The target was an N-acetyltransferase domain-containing protein.

Target sequence: MTWLSPVTLSGPHARLEPLSRDHVAGLTDAVRDGELWKLWYTSIPSPEAMPSEIERRLGLQAAGSMLPFTVKDADGKVAGMTTYMNVDAANRRVEIGSTWYAQRVQRTALNNQCKLLLLTHAFEKLNCIAVEFRTHFFNHQSRRGIERLGAKLDGVLRSHQIAPNGTLRDTVVYSITAAEWPTVKAHLTYQMSERAR

Starting minibinder sequence: SSSSSGLGGALNQQERNEVEKMIPEVGQMLIALAELAKKSKNKKEINAIRAMQRELMVMLGKLLPRR

In silico complex, binder last:
Amino acid sequence: MTWLSPVTLSGPHARLEPLSRDHVAGLTDAVRDGELWKLWYTSIPSPEAMPSEIERRLGLQAAGSMLPFTVKDADGKVAGMTTYMNVDAANRRVEIGSTWYAQRVQRTALNNQCKLLLLTHAFEKLNCIAVEFRTHFFNHQSRRGIERLGAKLDGVLRSHQIAPNGTLRDTVVYSITAAEWPTVKAHLTYQMSERAR
Amino acid sequence: SSSSSGLGGALNQQERNEVEKMIPEVGQMLIALAELAKKSKNKKEINAIRAMQRELMVMLGKLLPRR
Repeated sequence: MTWLSPVTLSGPHARLEPLSRDHVAGLTDAVRDGELWKLWYTSIPSPEAMPSEIERRLGLQAAGSMLPFTVKDADGKVAGMTTYMNVDAANRRVEIGSTWYAQRVQRTALNNQCKLLLLTHAFEKLNCIAVEFRTHFFNHQSRRGIERLGAKLDGVLRSHQIAPNGTLRDTVVYSITAAEWPTVKAHLTYQMSERAR
Repeated sequence: SSSSSGLGGALNQQERNEVEKMIPEVGQMLIALAELAKKSKNKKEINAIRAMQRELMVMLGKLLPRR
């Protein structure tokens, strides 16, 4: 039995389904909302690149390095993408990343619901020792969001990669550990109940 | 505005178009290699297929770097 297998994860504010080629139309529509691919600090696929991005993620899935999801909102409409990526079965570690959502859902409980679903599955079903989050040093919105989840800084990989615009990217690495998960779970569950109000 | 730069391997528009065409092909190659590995009973062959998948994954990272 493979450690990491396709799974559907559901909650009141989001549903995460295994990525499928059938999702191309919905994902193409979702990414147009907010023109998110135009932001210099993100790797969000353009509408035109969506079929290619789906094939890339499915290929990484077939190679065992990614488990990609299509994200649906509470009404069942396609709202974005997220993944387990950089999959390390030998050490029971994953990164949660390659995440984007349509602008219409960015001020909703959907993102927190997705993180709660992914973290619960990672720690309680996959028995991960840690879950990582990575972002560009200057993506302060992402950094605040990661820190709000309860993730702690592991380090900064200085001059880690050459970005598409030719600049040098510093990559900030955060994680949540298995020992921290019960407290983080209580925190996220409380936040989810408060936002419903 | 021009996206071209002299820093570390910037690509012109034609080169970017060709790279973007390669991405789905590499993804499909990874899928095909996974199917070959499932059919193989030869450990050396499976290891070689996985090594090829690792090289293709490195290539995808270079073709679509994170921002």

All structures and outcomes described here were predicted by computation, and none has been checked by experiment.

## Candidate 1: positions 2 and 64

With asparagine in place of the binder's Ser2 and glutamate in place of Leu64, the modelled interaction became much weaker. Ser2, in the N-terminal loop, had made no lasting contact, while Leu64 in helix 2 had rested against the target's Arg56. The edited binder could not be placed reliably, so contacts offered no explanation. The starting design remained the running best.

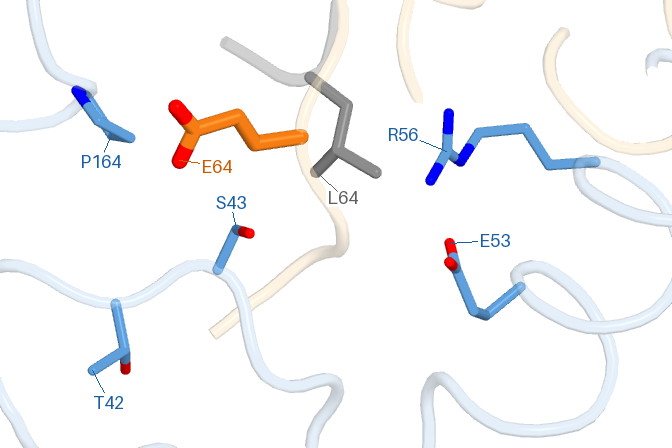
Glutamate (orange) in place of the binder's Leu64 (gray), with target residues including Glu53, Arg56 and Pro164 in blue. Throughout, dashed lines are the polar contacts of just the one model drawn; the description keeps to bonds found in a majority of the models.

## Candidate 2: positions 24 and 64

Isoleucine in place of Pro24, again with glutamate in place of Leu64, strengthened the modelled interaction, and both edits were carried forward. Ile24 in helix 1 kept proline's contacts with the target's Ser52 and Glu55. Glu64 lay against target Arg56, though close to the like charge of target Glu53.

Elsewhere, the binder's Glu20 gained contact with target Ala49 and Ser52, and its Ile23 with Ser52. Its Leu30 lost touch with target Leu60, and its Arg66 left both a salt bridge to target Glu95 and the like charge of target Arg169. Removing a proline may have let helix 1 settle better, but neither edit was tried alone.

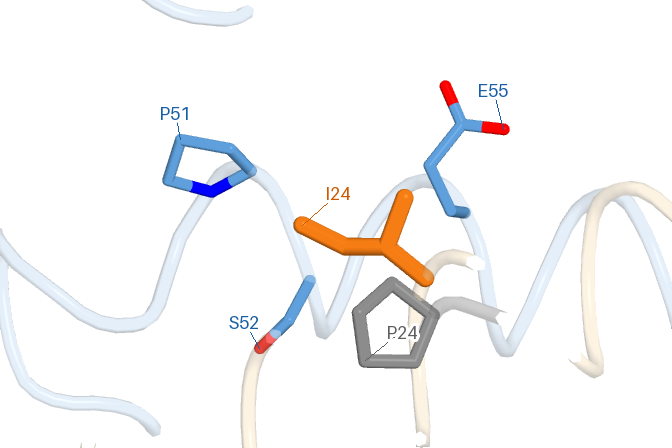
Isoleucine in place of Pro24, beside the target's Pro51, Ser52 and Glu55.

## Candidate 3: positions 23 and 31

Valine in place of Ile23 and methionine in place of Ile31 made the modelled interaction far weaker than that of the running best. On helix 1, Ile23 had lain against the target's Ser52 and Arg56, and Ile31 against its Leu58, Gly59 and Ala62. Shortening one side chain while lengthening the other may have spoiled the fit, although no dependable pose emerged to show it.

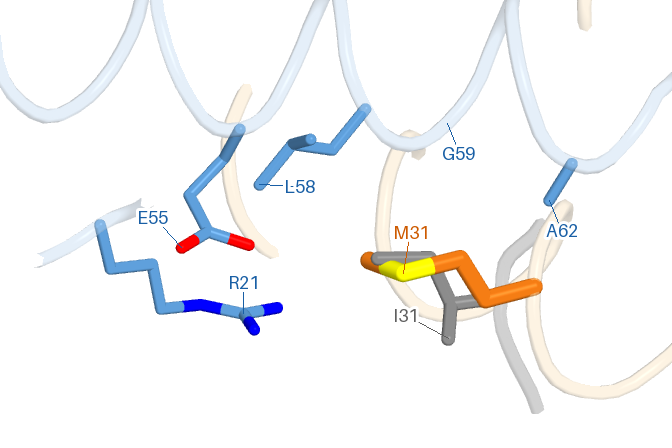
Methionine in place of Ile31, with target residues including Leu58, Gly59 and Ala62.

## Candidate 4: positions 53 and 66

This candidate carried valine in place of Gln53 and lysine in place of Arg66, and its modelled interaction was much weaker. Gln53 had met the target's Ala63, whereas Arg66 only grazed its Gln161. Valine is shorter than glutamine and less suited to a helix, which might have mattered in helix 2, but the binder's placement was too uncertain to tell.

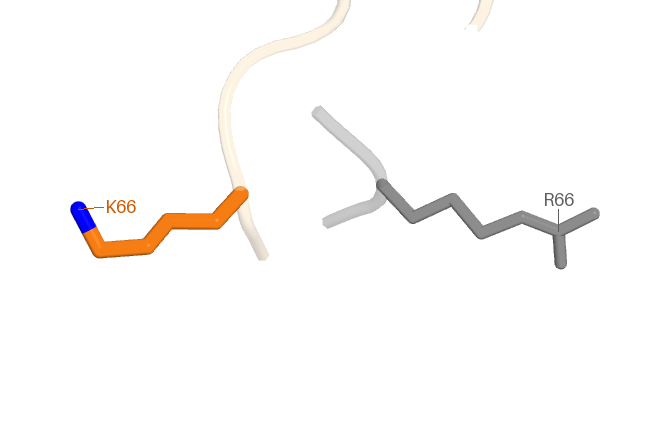
Lysine in place of Arg66, with the old binder overlaid on the new pose and no target residue near enough to draw.

## Candidate 5: positions 5, 24, 27 and 34

Leucine went in place of Ser5, methionine in place of both Ile24 and Ala34, and threonine in place of Gly27. The modelled interaction weakened sharply. Ser5 in the loop had no regular partner, but the others lined helix 1: Ile24 against target Ser52 and Glu55, Gly27 just reaching target Glu55 and Gly59, and Ala34 against target Ala62. Extra bulk on this close-set face could explain why no convincing pose remained.

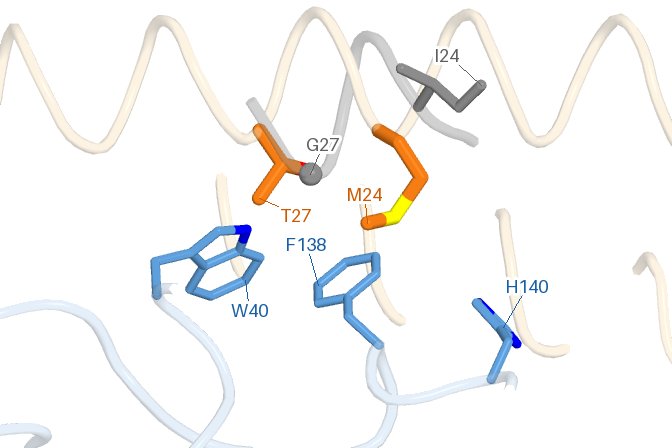
Methionine in place of Ile24 and threonine in place of Gly27, with the old binder overlaid on the new pose near target Trp40, Phe138 and His140.

## Candidate 6: positions 20 and 30

Isoleucine in place of Glu20 and phenylalanine in place of Leu30 also left the modelled interaction far weaker. In helix 1, Glu20 had touched the target's Ala49 and hydrogen-bonded to its Ser52, a bond that an isoleucine side chain cannot make. Leu30 had covered target Gly59, where a rigid ring may fit poorly. Without a trustworthy pose, either explanation remained possible.

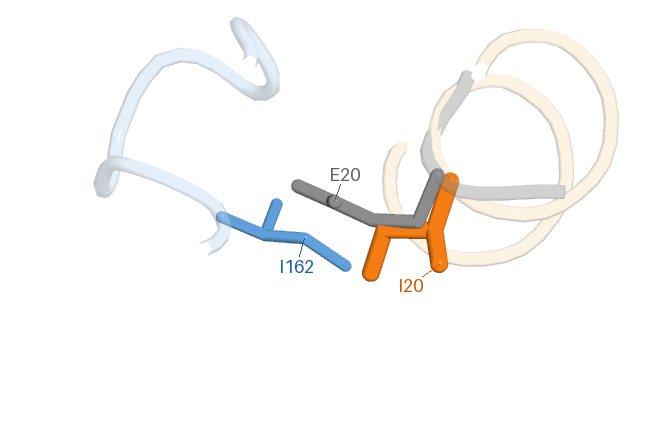
Isoleucine in place of Glu20, with the old binder superposed on the new pose near target Ile162.

## Candidate 7: positions 60 and 67

Glutamate in place of the binder's Leu60, with methionine in place of Arg67, greatly weakened the modelled interaction. That leucine had reached from helix 2 to the target's Arg56 and Leu60, while the terminal Arg67 only brushed target Ser43, Ser98 and Arg169. A charge in a largely nonpolar contact was a plausible cost, though the new arrangement was unresolved.

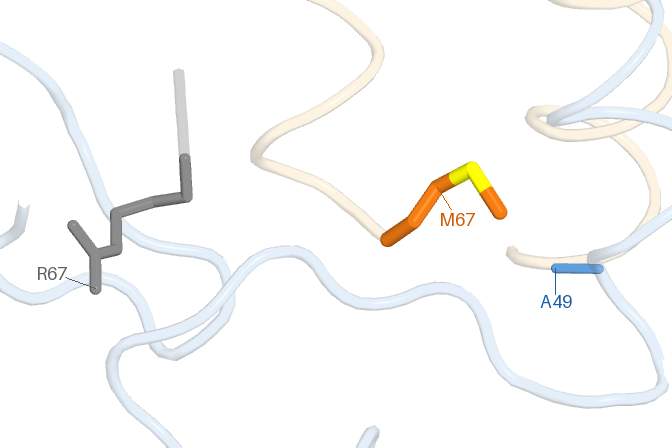
Methionine in place of Arg67, with the old binder overlaid on the new pose near target Ala49.

## Candidate 8: positions 30 and 31

With valine in place of Leu30 and tyrosine in place of Ile31, the modelled interaction was much weaker. These helix 1 neighbours had together covered the target's Leu58, Gly59 and Ala62. Valine may have fallen short, or tyrosine may have been too large for so flat a patch; the binder found no clear seat.

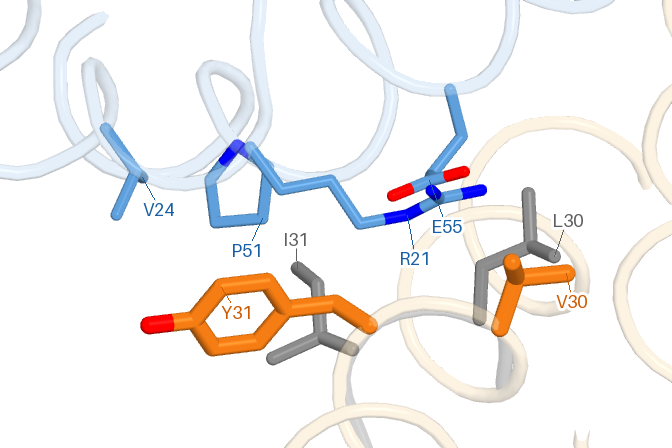
Tyrosine in place of Ile31 and valine in place of Leu30, with the old binder superposed on the new pose near target Arg21, Val24, Pro51 and Glu55.

## Candidate 9: positions 23 and 67

Glutamine in place of Ile23 and lysine in place of Arg67 gave a far weaker modelled interaction. Lysine preserved the charge of a lightly engaged loop residue, whereas glutamine put a polar amide where isoleucine had lain against the target's Ser52 and Arg56. That made position 23 the likelier cause, although there was no reliable pose to support the inference.

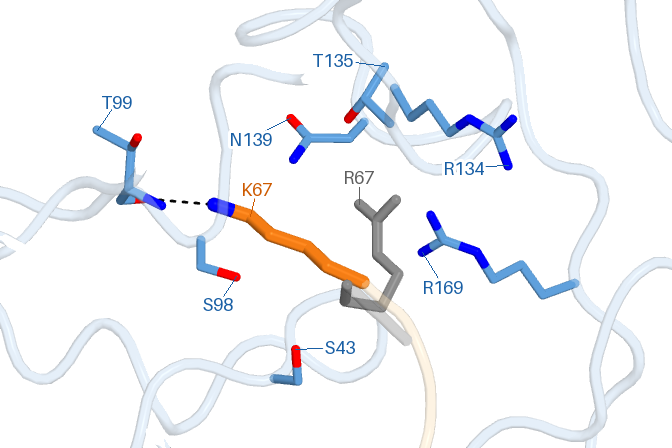
Lysine in place of Arg67, with target residues including Ser43, Ser98 and Arg169.

## Candidate 10: positions 24 and 30

Tyrosine in place of Ile24 came with methionine in place of Leu30, and the modelled interaction lost much of its strength. Ile24 had fitted against the target's Ser52 and Glu55, and Leu30 against its Gly59. A bulky ring and a longer, more flexible chain may have unseated helix 1, but their contacts could not be established.

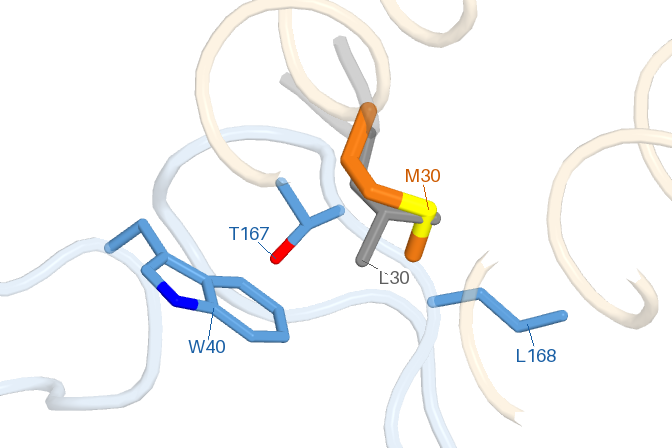
Methionine in place of Leu30, with the old binder overlaid on the new pose near target Trp40, Thr167 and Leu168.

## Candidate 11: positions 28 and 61

Arginine in place of Gln28 and glutamate in place of Gly61 made the modelled interaction stronger, and this candidate replaced candidate 2 as the running best. Arg28 in helix 1 only skimmed the target's Glu55, as glutamine had. Glu61 just reached target Gln161, where glycine had no steady contact. Such light contacts explained little, though a positive charge near Glu55, or a firmer helix 2 without its glycine, could have helped.

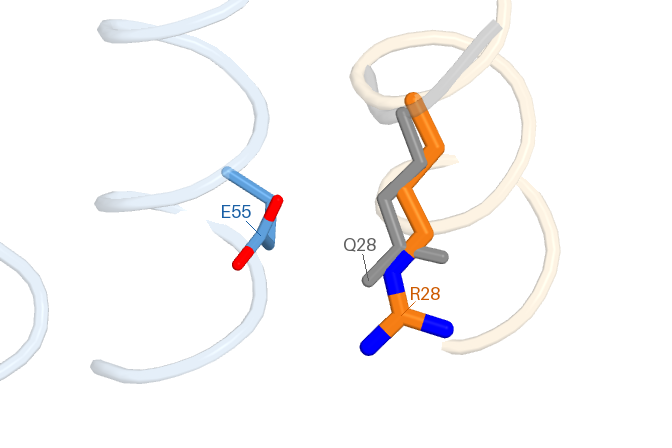
Arginine in place of Gln28, beside the target's Glu55.

## Candidate 12: positions 27 and 50

With alanine in place of Gly27 and isoleucine in place of Arg50, the modelled interaction got weaker, and neither edit was kept. Ala27 pressed against the target's Glu55, where glycine had only grazed Glu55 and Gly59. In helix 2, Ile50 lost arginine's faint contact with target Ala62. Even a methyl group may have crowded helix 1, but its effect could not be separated from the loss of the arginine.

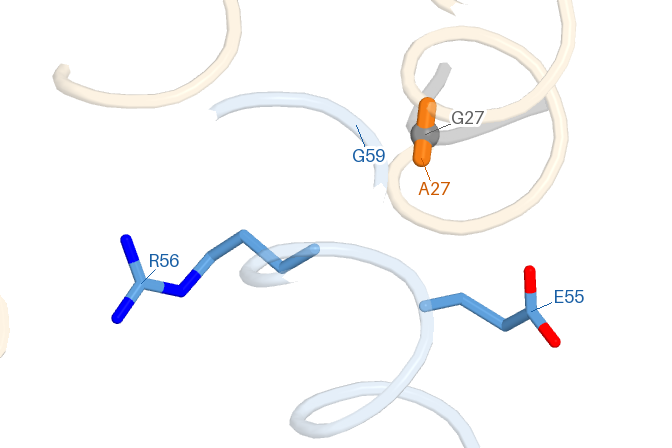
Alanine in place of Gly27, with the target's Glu55, Arg56 and Gly59.

## Candidate 13: positions 8 and 23

Asparagine in place of Gly8 and glutamine in place of Ile23 weakened the modelled interaction greatly. Loop position 8, previously unengaged, now touched the target's Gly166. Gln23 still lay against target Arg56 and hydrogen-bonded to target Ser52, and the binder shifted. Glutamine here had now fared badly alongside two different edits, suggesting that a hydrogen bond was a poor exchange for isoleucine's nonpolar fit.

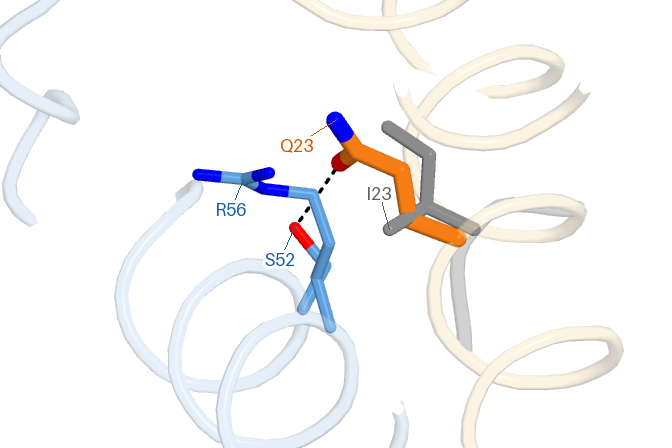
Glutamine in place of Ile23, beside the target's Ser52 and Arg56.

## Candidate 14: positions 2 and 66

Asparagine in place of Ser2 and leucine in place of Arg66 produced a stronger modelled interaction and a new running best. In candidate 11, Arg66 at the end of helix 2 had made a backbone hydrogen bond to the target's Ser43 and lain against its Pro164 and like-charged Arg169. Neither new residue held a steady contact, and the pose moved. Relief of charge repulsion may have contributed. Both edits of candidate 1 were now in the running best, so their effect appeared to depend on context.

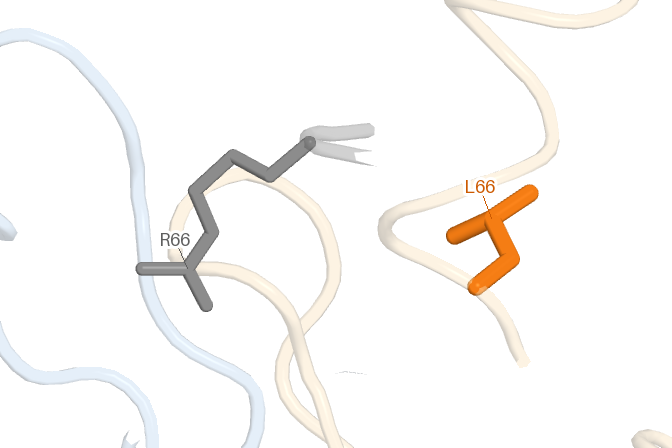
Leucine in place of Arg66, with the old binder superposed on the new pose and no target residue close enough to show.

## Candidate 15: positions 20 and 67

Asparagine in place of Glu20 and tyrosine in place of Arg67 left the modelled interaction much weaker. In the running best, Arg67 now formed a salt bridge with the target's Glu53, despite lying near its Arg56, and Glu20 still hydrogen-bonded to target Ser52. Tyrosine lacks the charge for that bridge, and asparagine may have been too short for the bond. No well-defined pose remained.

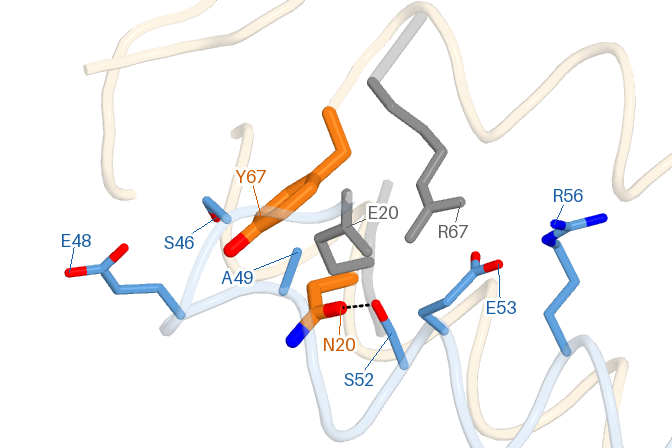
Tyrosine in place of Arg67 and asparagine in place of Glu20, with target residues including Ala49, Ser52, Glu53 and Arg56.

## Candidate 16: positions 6, 20, 24 and 30

The edits were isoleucine in place of Gly6, threonine in place of Glu20, histidine in place of Ile24 and tryptophan in place of Leu30. Together they made the modelled interaction far weaker. Gly6 in the loop had no stable partner, but the others had held helix 1 along the target's Ala49, Ser52, Glu55 and Gly59. Shorter reach at position 20 or the added rings could have been responsible; the placement was too doubtful to judge.

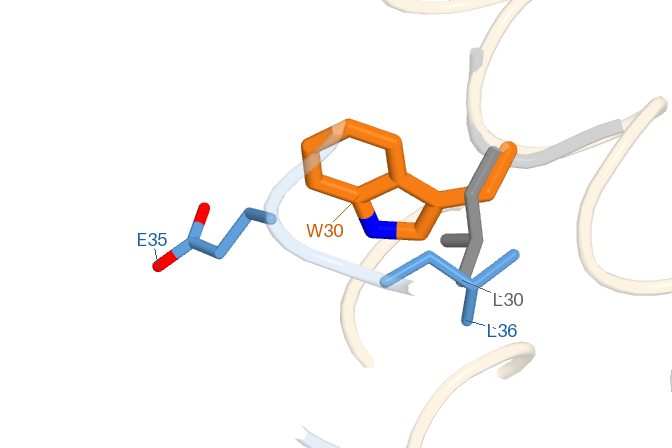
Tryptophan in place of Leu30, with the old binder overlaid on the new pose near target Glu35 and Leu36.

## Candidate 17: positions 20 and 50

With methionine in place of Glu20 and tyrosine in place of Arg50, the modelled interaction again weakened sharply. Arg50 had scarcely reached the target's Ala62, whereas Glu20 had engaged its Ala49 and Ser52. The new contacts were uncertain, but every replacement of Glu20 had accompanied a large loss. This suggested that its hydrogen bond or charge mattered, although it was never edited alone.

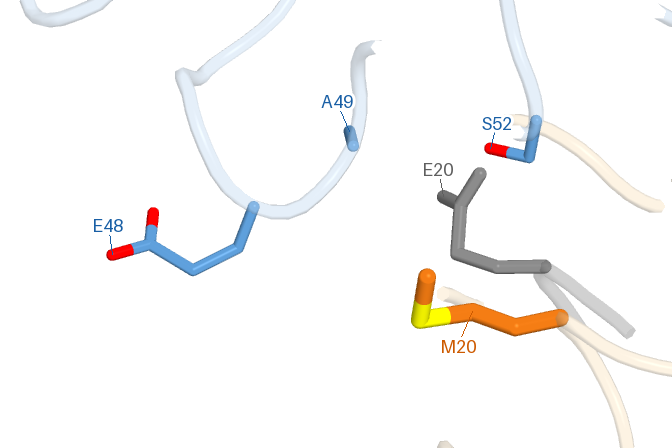
Methionine in place of Glu20, near the target's Glu48, Ala49 and Ser52.

## Candidate 18: positions 24, 28, 31 and 50

Alanine in place of Ile24, valine in place of Ile31 and lysine in place of both Arg28 and Arg50 strengthened the modelled interaction, and all were kept. Ala24 retained the contacts with the target's Ser52 and Glu55. Arg28 had by now formed a salt bridge to Glu55, but near the like charge of target Arg21; Lys28 simply rested against Glu55.

Val31 kept target Ala62 while giving up target Leu58 and Gly59, and Lys50 had no lasting contact. The binder's Glu20 sat less closely against Ser52 but kept its hydrogen bond. The contacts alone did not explain the gain, though smaller side chains may have seated helix 1 more comfortably.

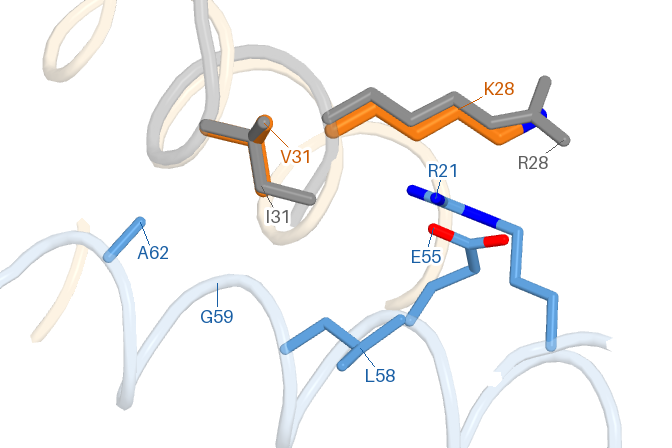
Valine in place of Ile31 and lysine in place of Arg28, with the target's Arg21, Glu55, Leu58, Gly59 and Ala62.

## The overall best and what the predictions favored

Candidate 18 was the best of the series, with a modelled interaction far stronger than that of the starting design and a confidently predicted interface. It differed from the start by Asn2, Ala24, Lys28, Val31, Lys50, Glu61, Glu64 and Leu66.

Final sequence: SNSSSGLGGALNQQERNEVEKMIAEVGKMLVALAELAKKSKNKKEINAIKAMQRELMVMLEKLEPLR

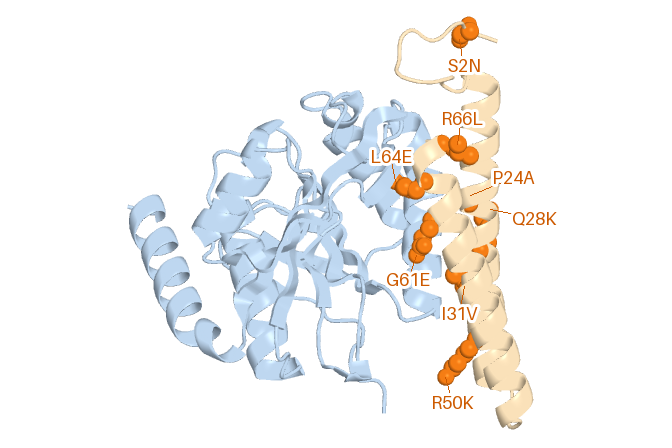
The whole final complex, with the target pale blue, the binder pale orange and side chains that differ from the start as orange spheres.

The predictions favored two binder helices lying along the target's helical surface from Ala49 to Ala63. On helix 1, they favored glutamate at 20 to hydrogen-bond with target Ser52, isoleucine at 23 against target Ser52 and Arg56, alanine or isoleucine at 24, and a positive side chain at 28 beside target Glu55. Glycine at 27 and modest aliphatic residues at 30, 31 and 34 suited the flat patch around target Gly59 and Ala62. On helix 2, Gln53, Met57 and Leu60 covered the target's Ala63, Leu60 and Arg56, while the binder's terminal Arg67 paired with target Glu53.

Because edits always came in groups, the things to avoid were inferences too. The predictions went against candidates with aromatic rings or added bulk on the contact face of helix 1, a polar residue at 23, a charge at binder position 60, or any of the replacements tried for Glu20.